# A nanobody against a Motiliproteus STAS/SEC14 domain

The nanobody covers a largely polar patch on a STAS/SEC14 domain-containing protein from Motiliproteus, where strands and short helical segments meet several loops. Nothing here is measured in a lab; both the structures and the effects of replacements are computed.

Target sequence: MAITYTVKPLNQLIVVKYLGKNSDKGVISFFSELIDDPELDLHCDLLIDVTDAVVDAPESVERYTGLRRHWNSKWPQSSRIAVIAPLDLTYGMARMHIAYTGRSEEQYQVFRSAQEALAWLDQPASVLED

Starting nanobody: QVQLVESGGGSVQAGGSLRLSCAASGYIFRFRVMGWFRQAPGKEREGVAALRLRRQETYYADSVKGRFTVSLDNAKNTVYLQMNSLKPEDTALYYCAAADRAKDDTLAPENYDYWGQGTQVTVSA

The predicted pose of the binder on its target:
């Protein structure tokens, strides 16, 4: 599995981690399955860690358009989304993705470190420790 | 539209206990902090207890530490204030409050966005 997730229900947080290469269809499919999970509280905040994502080609406008439509139709406006993208390429791609979602900076932000992302979500650093 | 409704107030003798409830409704999923405040006649509104919802951390004014406990029932969207060993000095109108963002001073009233109507607590000697 190239994308995994962990639910921290007491912290109302879903932690998503990208591992390796992921196609546009794969990313869209993952978030579609996540949103359709009846056991999941979609009012959780979302922490998306793309540190270990492997990008071998620039993403297309069609990729971002598909992600925007699907995302905006299903994920609650009350949820905050933080992306951890330490590397310049993934940071730039994550910021492009935000533009396609139409969500405000209060709802969706990109950080270069886990520490910054967790602080913005008002989460303790220990939430990522098992 | 956010609405906070307090209940559970009343009269009790010193040393007694009360449990206040604050039922939240509306677009409540945006809340990051919930707290209890009180105002005695002729005094400023002061923070009593607060809960940072994502961090699961509680905060108390020094005057109530060890006697009061704040807690949350997510299933009922209700925050509670358990008040034990009540003193005449605890007599006040008690307010529930909530905020969209957590800030450094969780007991400062100016950091809260939504307020209930209040419920009276009276502690007789």
């Amino acid at each position: 599995m190239a994308i995994t997730y962990t639910v921290k229900p007491l912290n109302q947080l879903i932690v998503v981690k990208y591992l390796g290469k992921n196609s546009d269809k794969g990313v869209i499919s993952f978030f579609s399955e996540l949103i359709d999970d009846p056991e999941l509280d979609l009012h959780c905040d979302l922490l998306i860690d793309v540190t270990d994502a492997v990008v071998d080609a620039p993403e297309s406008v069609e990729r971002y358009t598909g992600l925007r439509r699907h995302w905006n139709s299903k994920w609650p406006q009350s949820s905050r989304i933080a992306v951890i993208a330490p590397l310049d390429l993934t940071y730039g791609m994550a910021r492009m993705h935000i533009a396609y979602t139409g969500r405000s900076e209060e709802q969706y932000q990109v950080f270069r470190s886990a520490q910054e992302a967790l602080a913005w979500l008002d989460q303790p650093a220990s939430v990522l420790e098992d | 539209q956010v609405q906070l409704v307090e209940s559970g107030g009343g009269s009790v003798q010193a040393g007694g206990s009360l449990r206040l409830s604050c039922a939240a409704s509306g677009y409540i999923f945006r809340f990051r902090v919930m707290g209890w405040f009180r105002q005695a006649p002729g005094k400023e509104r002061e923070g009593v207890a607060a809960l940072r919802l994502r961090r699961q951390e509680t905060y108390y004014a020094d005057s109530v530490k060890g006697r009061f406990t704040v807690s949350l029932d997510n299933a009922k969207n209700t925050v509670y204030l358990q008040m034990n060993s009540l003193k005449p000095e605890d007599t006040a109108l008690y307010y529930c409050a909530a905020a969209d963002r957590a800030k450094d001073d969780t007991l400062a009233p100016e950091n809260y966005d939504y307020w209930g109507q209040g419920t009276q607590v009276t502690v007789s000697a």

Numbering is sequential along each chain, with no antibody scheme applied. Replacements are always in the binder, and their contact partners always belong to the target. Each variant is compared with the parent sequence, the best design up to that point.

At the start, CDR1 lies against target H43 and S78 and reaches D45 and R80. CDR2 spans target L10 to Q12, D45 and D122 to P124, while CDR3 sits beside target R80.

## The charged patch at target D45, R80 and D122

The first variant is A to H at position 102 in CDR3, where alanine only grazes target D122. The replacement is predicted to render the binder far less potent at binding the target, so the parent sequence stays. The complex cannot be placed reliably, and one plausible reading is that a ring does not fit here.

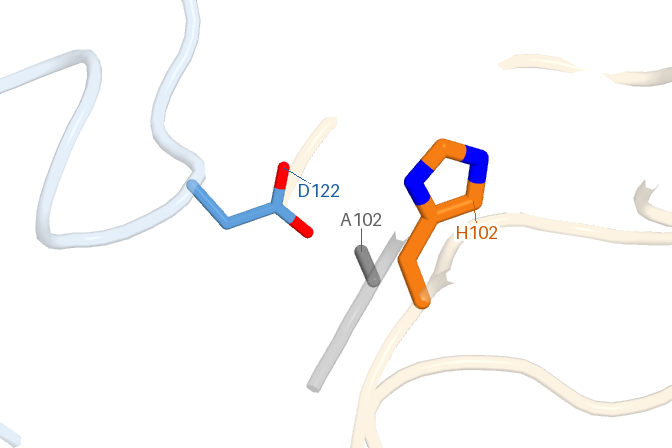
A to H at position 102 near target D122, with the old side chain gray, the new one orange and target residues blue. In every panel, a dashed line is a polar contact in that particular model; the text counts only contacts that most of the models share.

Next comes R to A at position 52 in CDR2, where arginine forms a salt bridge with target D122. Our model suggests that this severely hinders recognition of the target, and it is dropped. No dependable pose emerges. Alanine has neither charge nor reach, so the lost bridge is the likely cause.

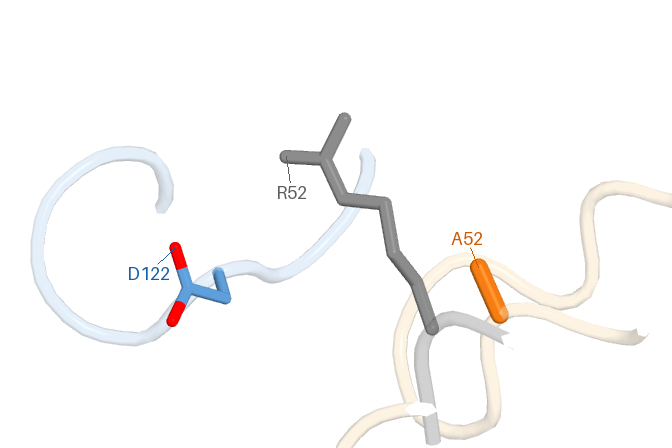
R to A at position 52, with target D122.

Another variant combines R to Y at position 52 with R to Y at position 101 in CDR3. R52 pairs with target D122, while R101 pairs with target E106 but lies near the like charge of R80. Checked in silico, this looks like a downgrade and is set aside. Its binding geometry is uncertain. Tyrosine can form neither salt bridge, though the two effects cannot be separated.

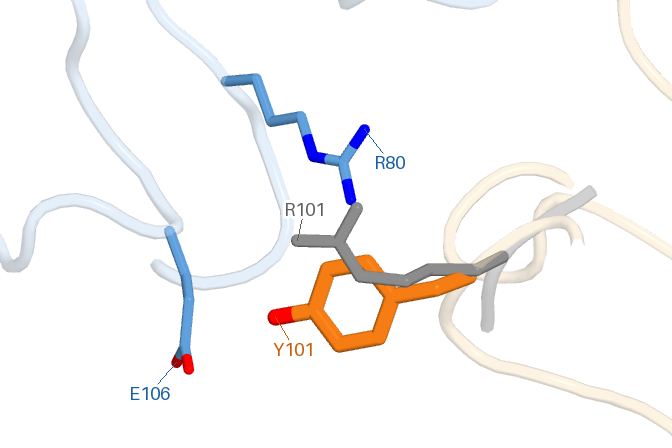
R to Y at position 101, with target R80 and E106.

R to K at position 32 in CDR1 is paired with D to G at position 100 in CDR3. R32 forms a salt bridge with target D45 and rests against R80 despite their shared charge, and D100 brushes R80. The pair is predicted to make the binder much less potent and is not kept. No clear pose results. Lysine lacks arginine's flat guanidinium group and glycine may loosen CDR3, so either could be responsible.

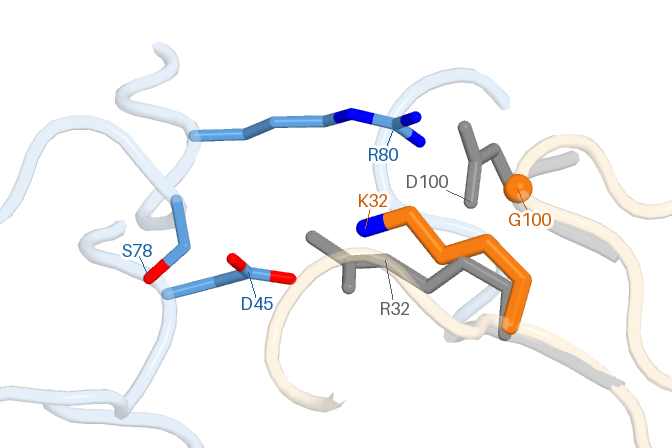
R to K at position 32 and D to G at position 100, overlaid on the parent pose with target D45, S78 and R80.

R to F at position 32 comes with R to D at position 55 in CDR2. R32 meets target D45 and R80, while R55 lies along target D122 and P124 and hydrogen bonds to the Q123 backbone. Modelling suggests a large loss of recognition, and the parent sequence stands. The binder's placement is unresolved. Phenylalanine cannot pair with D45, and aspartate may be repelled by D122.

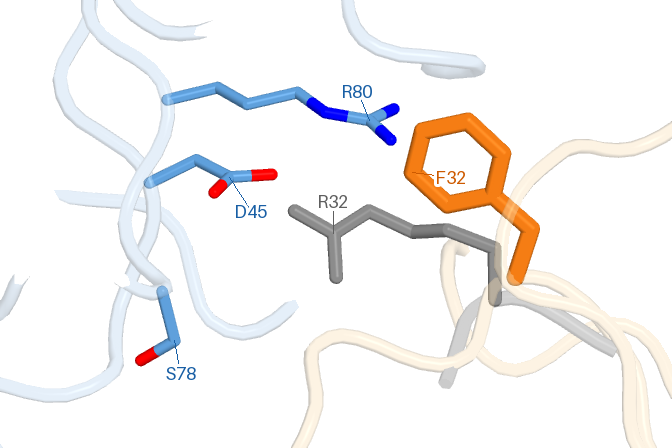
R to F at position 32, overlaid on the parent pose with target D45, S78 and R80.

## The target's H43 and S78 loops and their neighbours

Y to P at position 27 replaces a CDR1 tyrosine that leans on target S78 and hydrogen bonds to its backbone. In silico this looks like an upgrade, and it becomes the parent sequence. P27 rests against target H43, and binder F29, which previously lay against H43, now nestles among Q12, H43, C44, D45, S78 and S79. Proline restricts the backbone and may favor a loop shape that seats F29 more deeply.

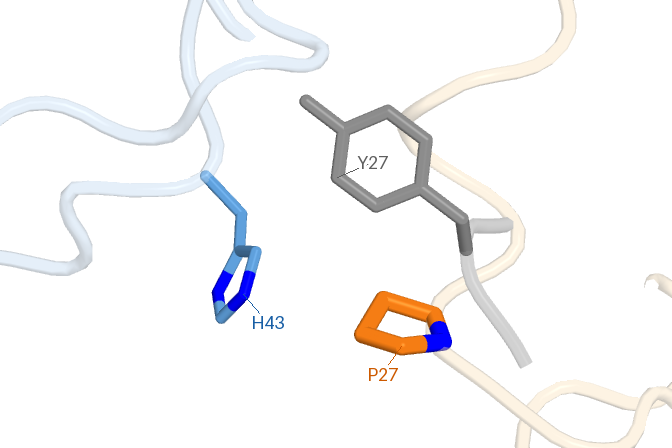
Y to P at position 27 beside target H43, with the Y27 binder overlaid on the variant's pose.

F to H at position 29 is combined with D to L at position 100. F29 fills the site just described, and the backbone of D100 hydrogen bonds to target R80. The combination is predicted to render the binder less potent and is discarded. L100 retains the backbone bond and binder R55 gains a salt bridge with target D122, but H29 rests only against H43. The lost packing may outweigh the new bridge.

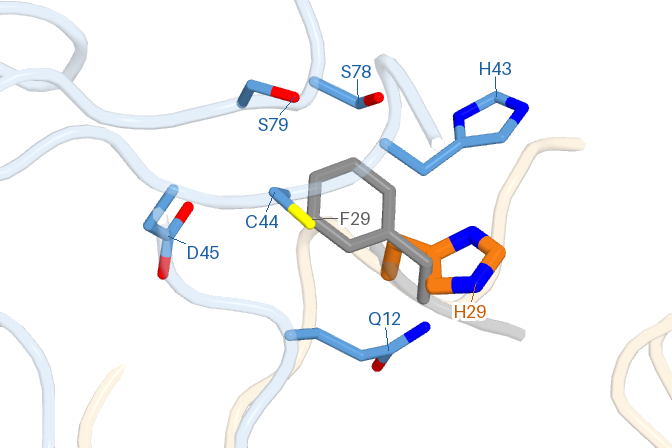
F to H at position 29, with target Q12, H43, C44, D45, S78 and S79.

R to K at position 54 alters a well-connected CDR2 residue. The arginine hydrogen bonds to target Q12 and, through its own backbone, to N11, pairs with D45 and lies against D122. Our model suggests that this hinders recognition, so R54 stays. Of those contacts, lysine keeps only the D45 salt bridge. CDR1 also changes: P27 and R30 meet target S78, while F29 leaves C44 and S79. With this version of CDR1, lysine apparently cannot hold the surrounding network together.

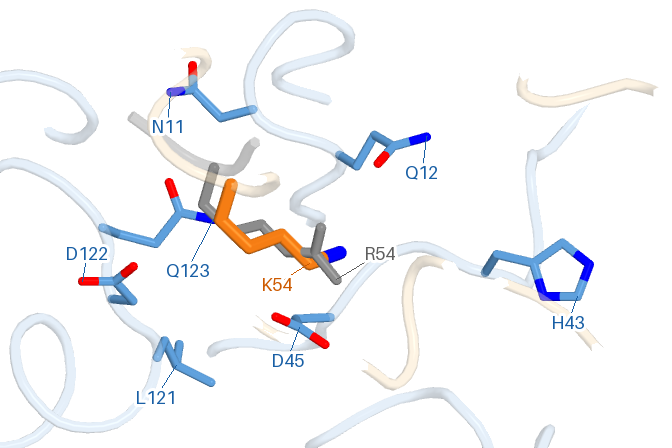
R to K at position 54, with target N11, Q12, H43, D45 and L121 to Q123.

F to H at position 29 now appears alone, again replacing the ring seated among target Q12, H43 to D45, S78 and S79. Checked in silico, it looks like a downgrade and is not adopted. H29 touches H43 and hydrogen bonds to S78. In this parent sequence, that bond seems not to repay the broader packing of phenylalanine.

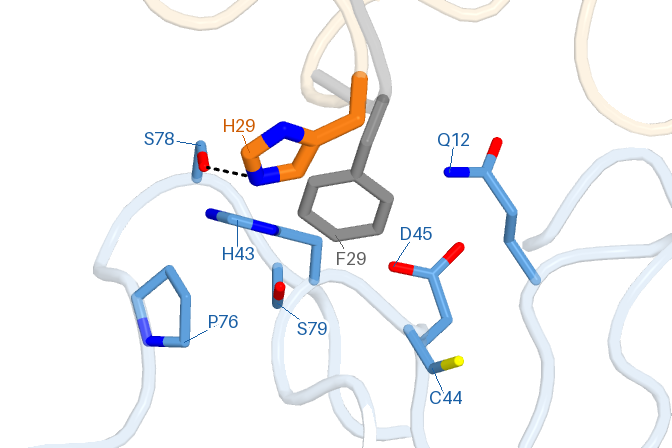
F to H at position 29, with target Q12, H43 to D45, P76, S78 and S79.

F to S at position 29 is joined by R to N at position 101. F29 occupies the same site, and R101 forms a salt bridge with target E106. Together they are predicted to make the binder more potent, and both enter the parent sequence. S29 hydrogen bonds to target D41 and N101 to target R80. In CDR1, R30 gains contact with H43 and R32 bonds to the S78 backbone. A neutral amide plausibly suits R80 better than another positive charge does, but neither replacement can take sole credit.

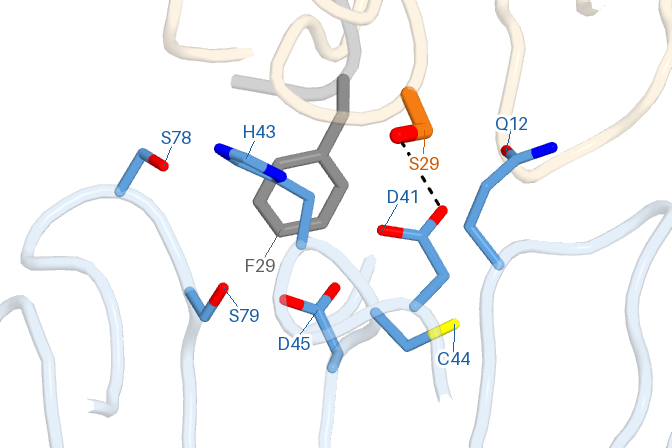
F to S at position 29, with target Q12, D41, H43 to D45, S78 and S79.

## CDR2 along target D122 to P124

R to K at position 52 accompanies R to Y at position 55. R52 pairs with target D122, and R55 runs along D122 and P124 while bonding to the Q123 backbone. The model suggests that recognition suffers greatly, and the variant is dropped. There is no trustworthy pose. Lysine may miss the geometry of the salt bridge, or tyrosine may fit poorly beside it.

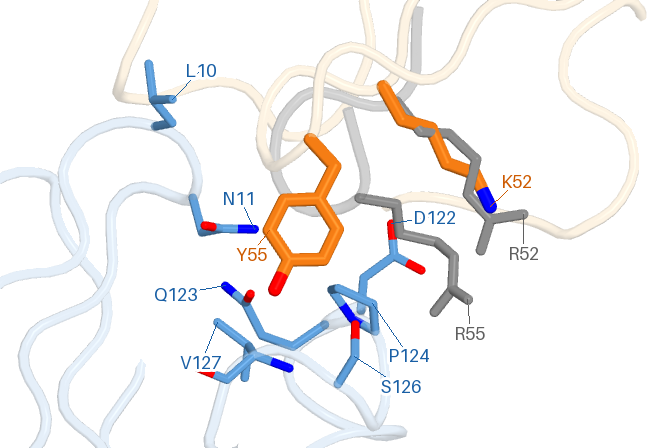
R to K at position 52 and R to Y at position 55, overlaid on the parent pose with target L10, N11, D122 to P124, S126 and V127.

R to A at position 55 trims the side chain that follows target D122 to P124. Computationally this looks like a downgrade, so arginine remains. A55 makes a backbone-to-backbone hydrogen bond with D122, but the packing and the Q123 bond disappear. The long side chain itself therefore seems to contribute.

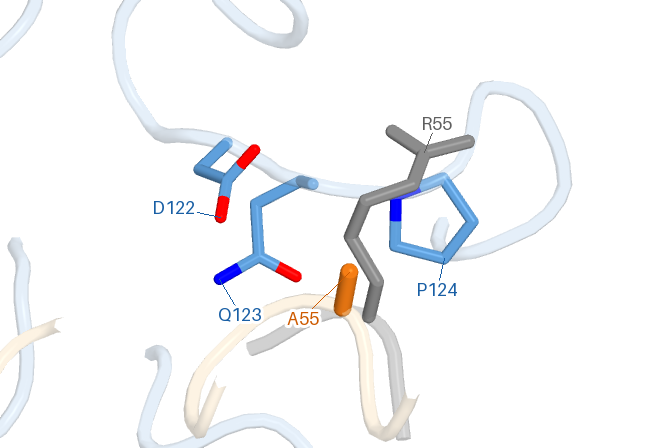
R to A at position 55, with target D122, Q123 and P124.

S to A at position 29 is paired with R to Y at position 55. S29 bonds to target D41, and R55 holds the D122 to P124 stretch. The pair is predicted to render the binder far less potent and is not carried forward. Its pose is uncertain. Alanine has no hydroxyl for D41, and a rigid tyrosine may be unable to follow arginine's path.

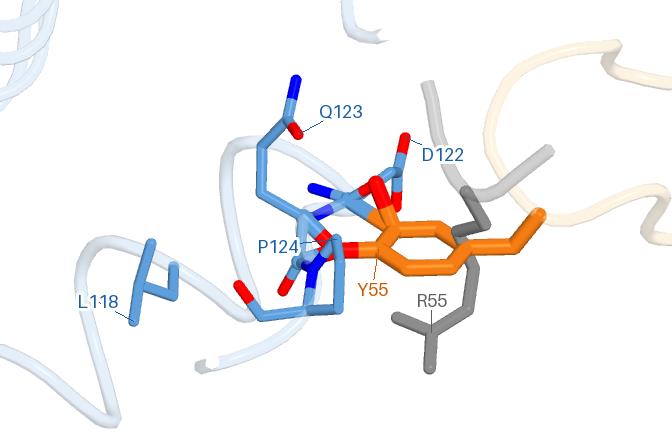
R to Y at position 55, with target L118 and D122 to P124.

R to N at position 30 in CDR1 also comes with R to Y at position 55. R30 rests on target H43, and R55 on D122 and P124. Our model suggests that this strongly hinders recognition, leaving the parent sequence unchanged. Again no pose is reliable. Every variant carrying Y55 fares badly, which casts suspicion on it, although it is never tested alone.

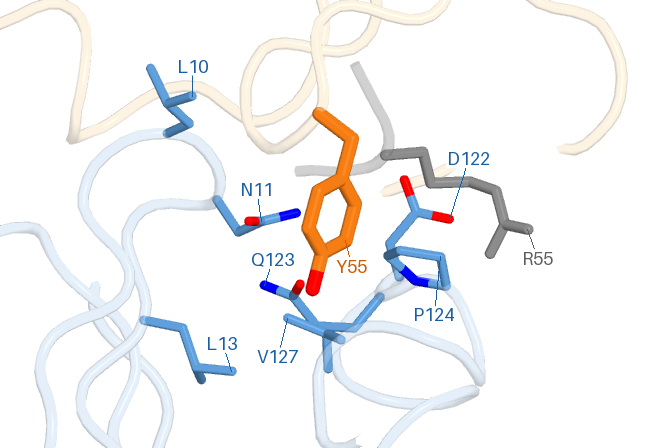
R to Y at position 55, overlaid on the parent pose with target L10, N11, L13, D122 to P124 and V127.

## The loops around target Q12 and R80

S to G at position 29 and N to M at position 101 replace the residues that hydrogen bond to target D41 and R80, respectively. In silico this looks like a downgrade, and neither is kept. G29 only skims Q12 and H43, and M101 skims R80. Binder R54 gains contact with target Q123, while R32 stops resting on R80. Losing both hydrogen bonds is a reasonable explanation.

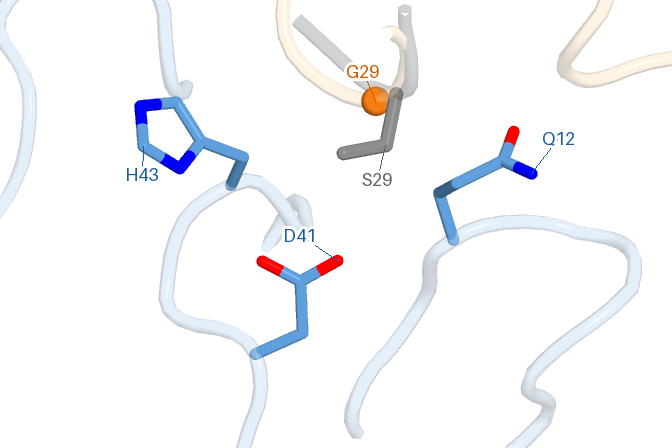
S to G at position 29, with target Q12, D41 and H43.

L to I at position 53 in CDR2 is combined with N to R at position 101. L53 lightly touches target L10 and Q12, and N101 bonds to R80. The variant is predicted to be much less potent at binding and is set aside. I53 makes the same light contacts, and binder N74 gains a hydrogen bond to target Q12. R101 forms a salt bridge and a hydrogen bond with target E106, but it presses against R80, and R32 loses its packing there. Charge repulsion is a plausible cause, though an effect of isoleucine cannot be excluded.

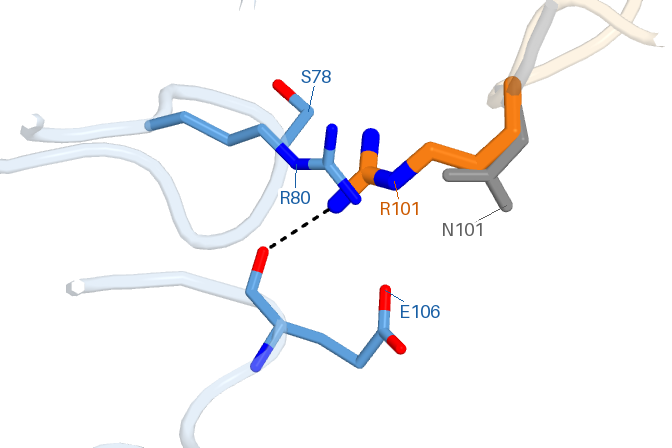
N to R at position 101, with target S78, R80 and E106.

S to H at position 29 comes with R to K at position 54. S29 bonds to target D41, while R54 engages N11, Q12, D45 and D122. Our model suggests that the pair enhances recognition, and it becomes the parent sequence. H29 sits against H43, C44, S78 and S79 and hydrogen bonds to S78. K54 keeps the N11 and Q12 bonds and the D45 bridge.

Elsewhere, binder R32 reaches target D122, framework N74 bonds to Q12, and the D100 backbone bonds to R80. R30 leaves H43, and R32 loses its bond to S78. H29 and K54 are each unfavorable alone in an earlier parent sequence with F29 and R101, so their value appears to depend on each other or on surroundings such as N101.

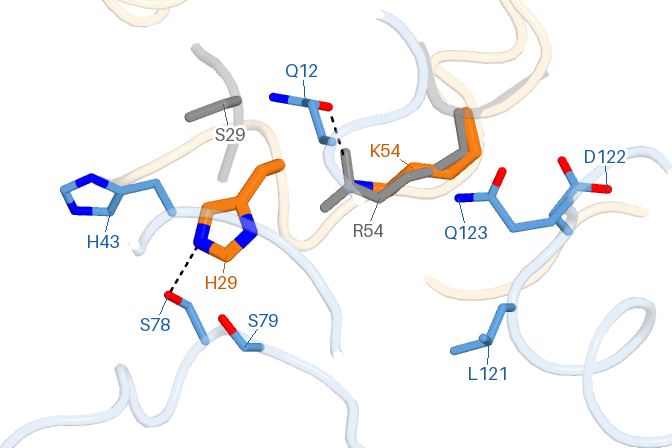
S to H at position 29 and R to K at position 54, with target Q12, H43, S78, S79 and L121 to Q123.

R to D at position 30 is paired with R to L at position 55. R30 now lies against target S78, and R55 still follows D122 to P124. Checked in silico, this looks like a large downgrade and is dropped. The binder has no well-defined placement. Leucine cannot supply arginine's side-chain hydrogen bond, and aspartate adds negative charge facing a patch that already has acidic residues, so both may contribute.

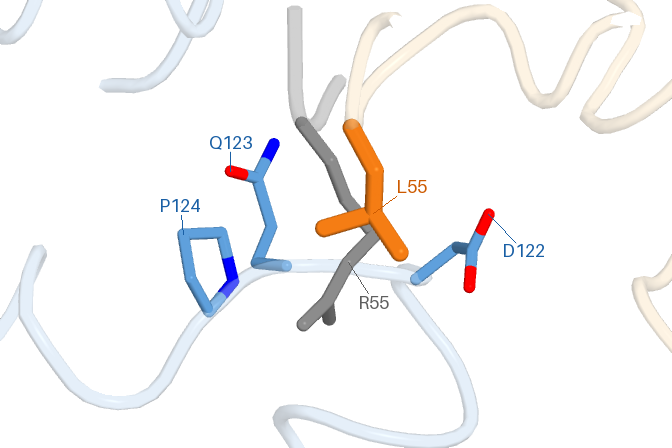
R to L at position 55, with target D122, Q123 and P124.

## What the target wants

The best design carries Y to P at position 27, F to H at position 29, R to K at position 54 and R to N at position 101. It is predicted to bind far better than the starting nanobody, with a confidently modelled interface.

Best design: QVQLVESGGGSVQAGGSLRLSCAASGPIHRFRVMGWFRQAPGKEREGVAALRLKRQETYYADSVKGRFTVSLDNAKNTVYLQMNSLKPEDTALYYCAAADNAKDDTLAPENYDYWGQGTQVTVSA

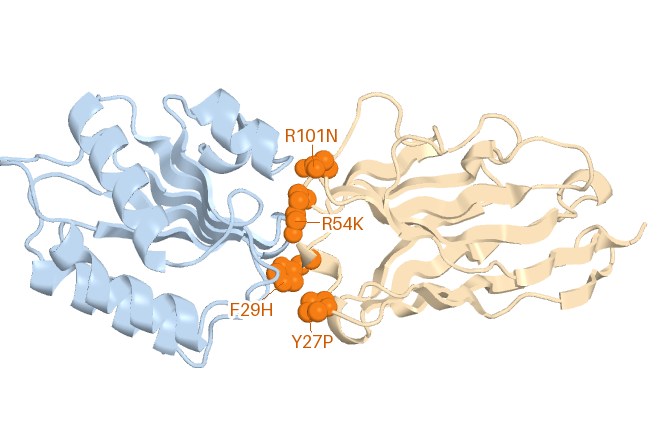
The whole final complex, with the target pale blue, the binder pale orange and the side chains that differ from the start as orange spheres.

The predictions favor positive side chains facing the target's aspartates: R52 for D122, and R32 and a basic residue at position 54 for D45. They also favor the long R55 along target D122 to P124. Single replacements support R52 and R55 directly, while the case for R32 rests on paired changes.

In CDR1, the predictions favor proline at position 27 beside target H43. Position 29 depends on context: phenylalanine packs broadly, serine finds target D41, and histidine both packs and hydrogen bonds when accompanied by K54 and N101. Beside target R80, a neutral hydrogen-bonding residue such as N101 appears preferable to arginine or methionine. Binder Q56 on target L10, N74 on Q12 and the D100 backbone on R80 round out the modelled interface.

The predictions argue against replacing R52 or R55, placing a bulky histidine at position 102, or returning positive charge to position 101. Positions 29 and 54 are best judged together with their neighbours, since the same residue can be predicted to hurt in one parent sequence and belong to an improvement in another.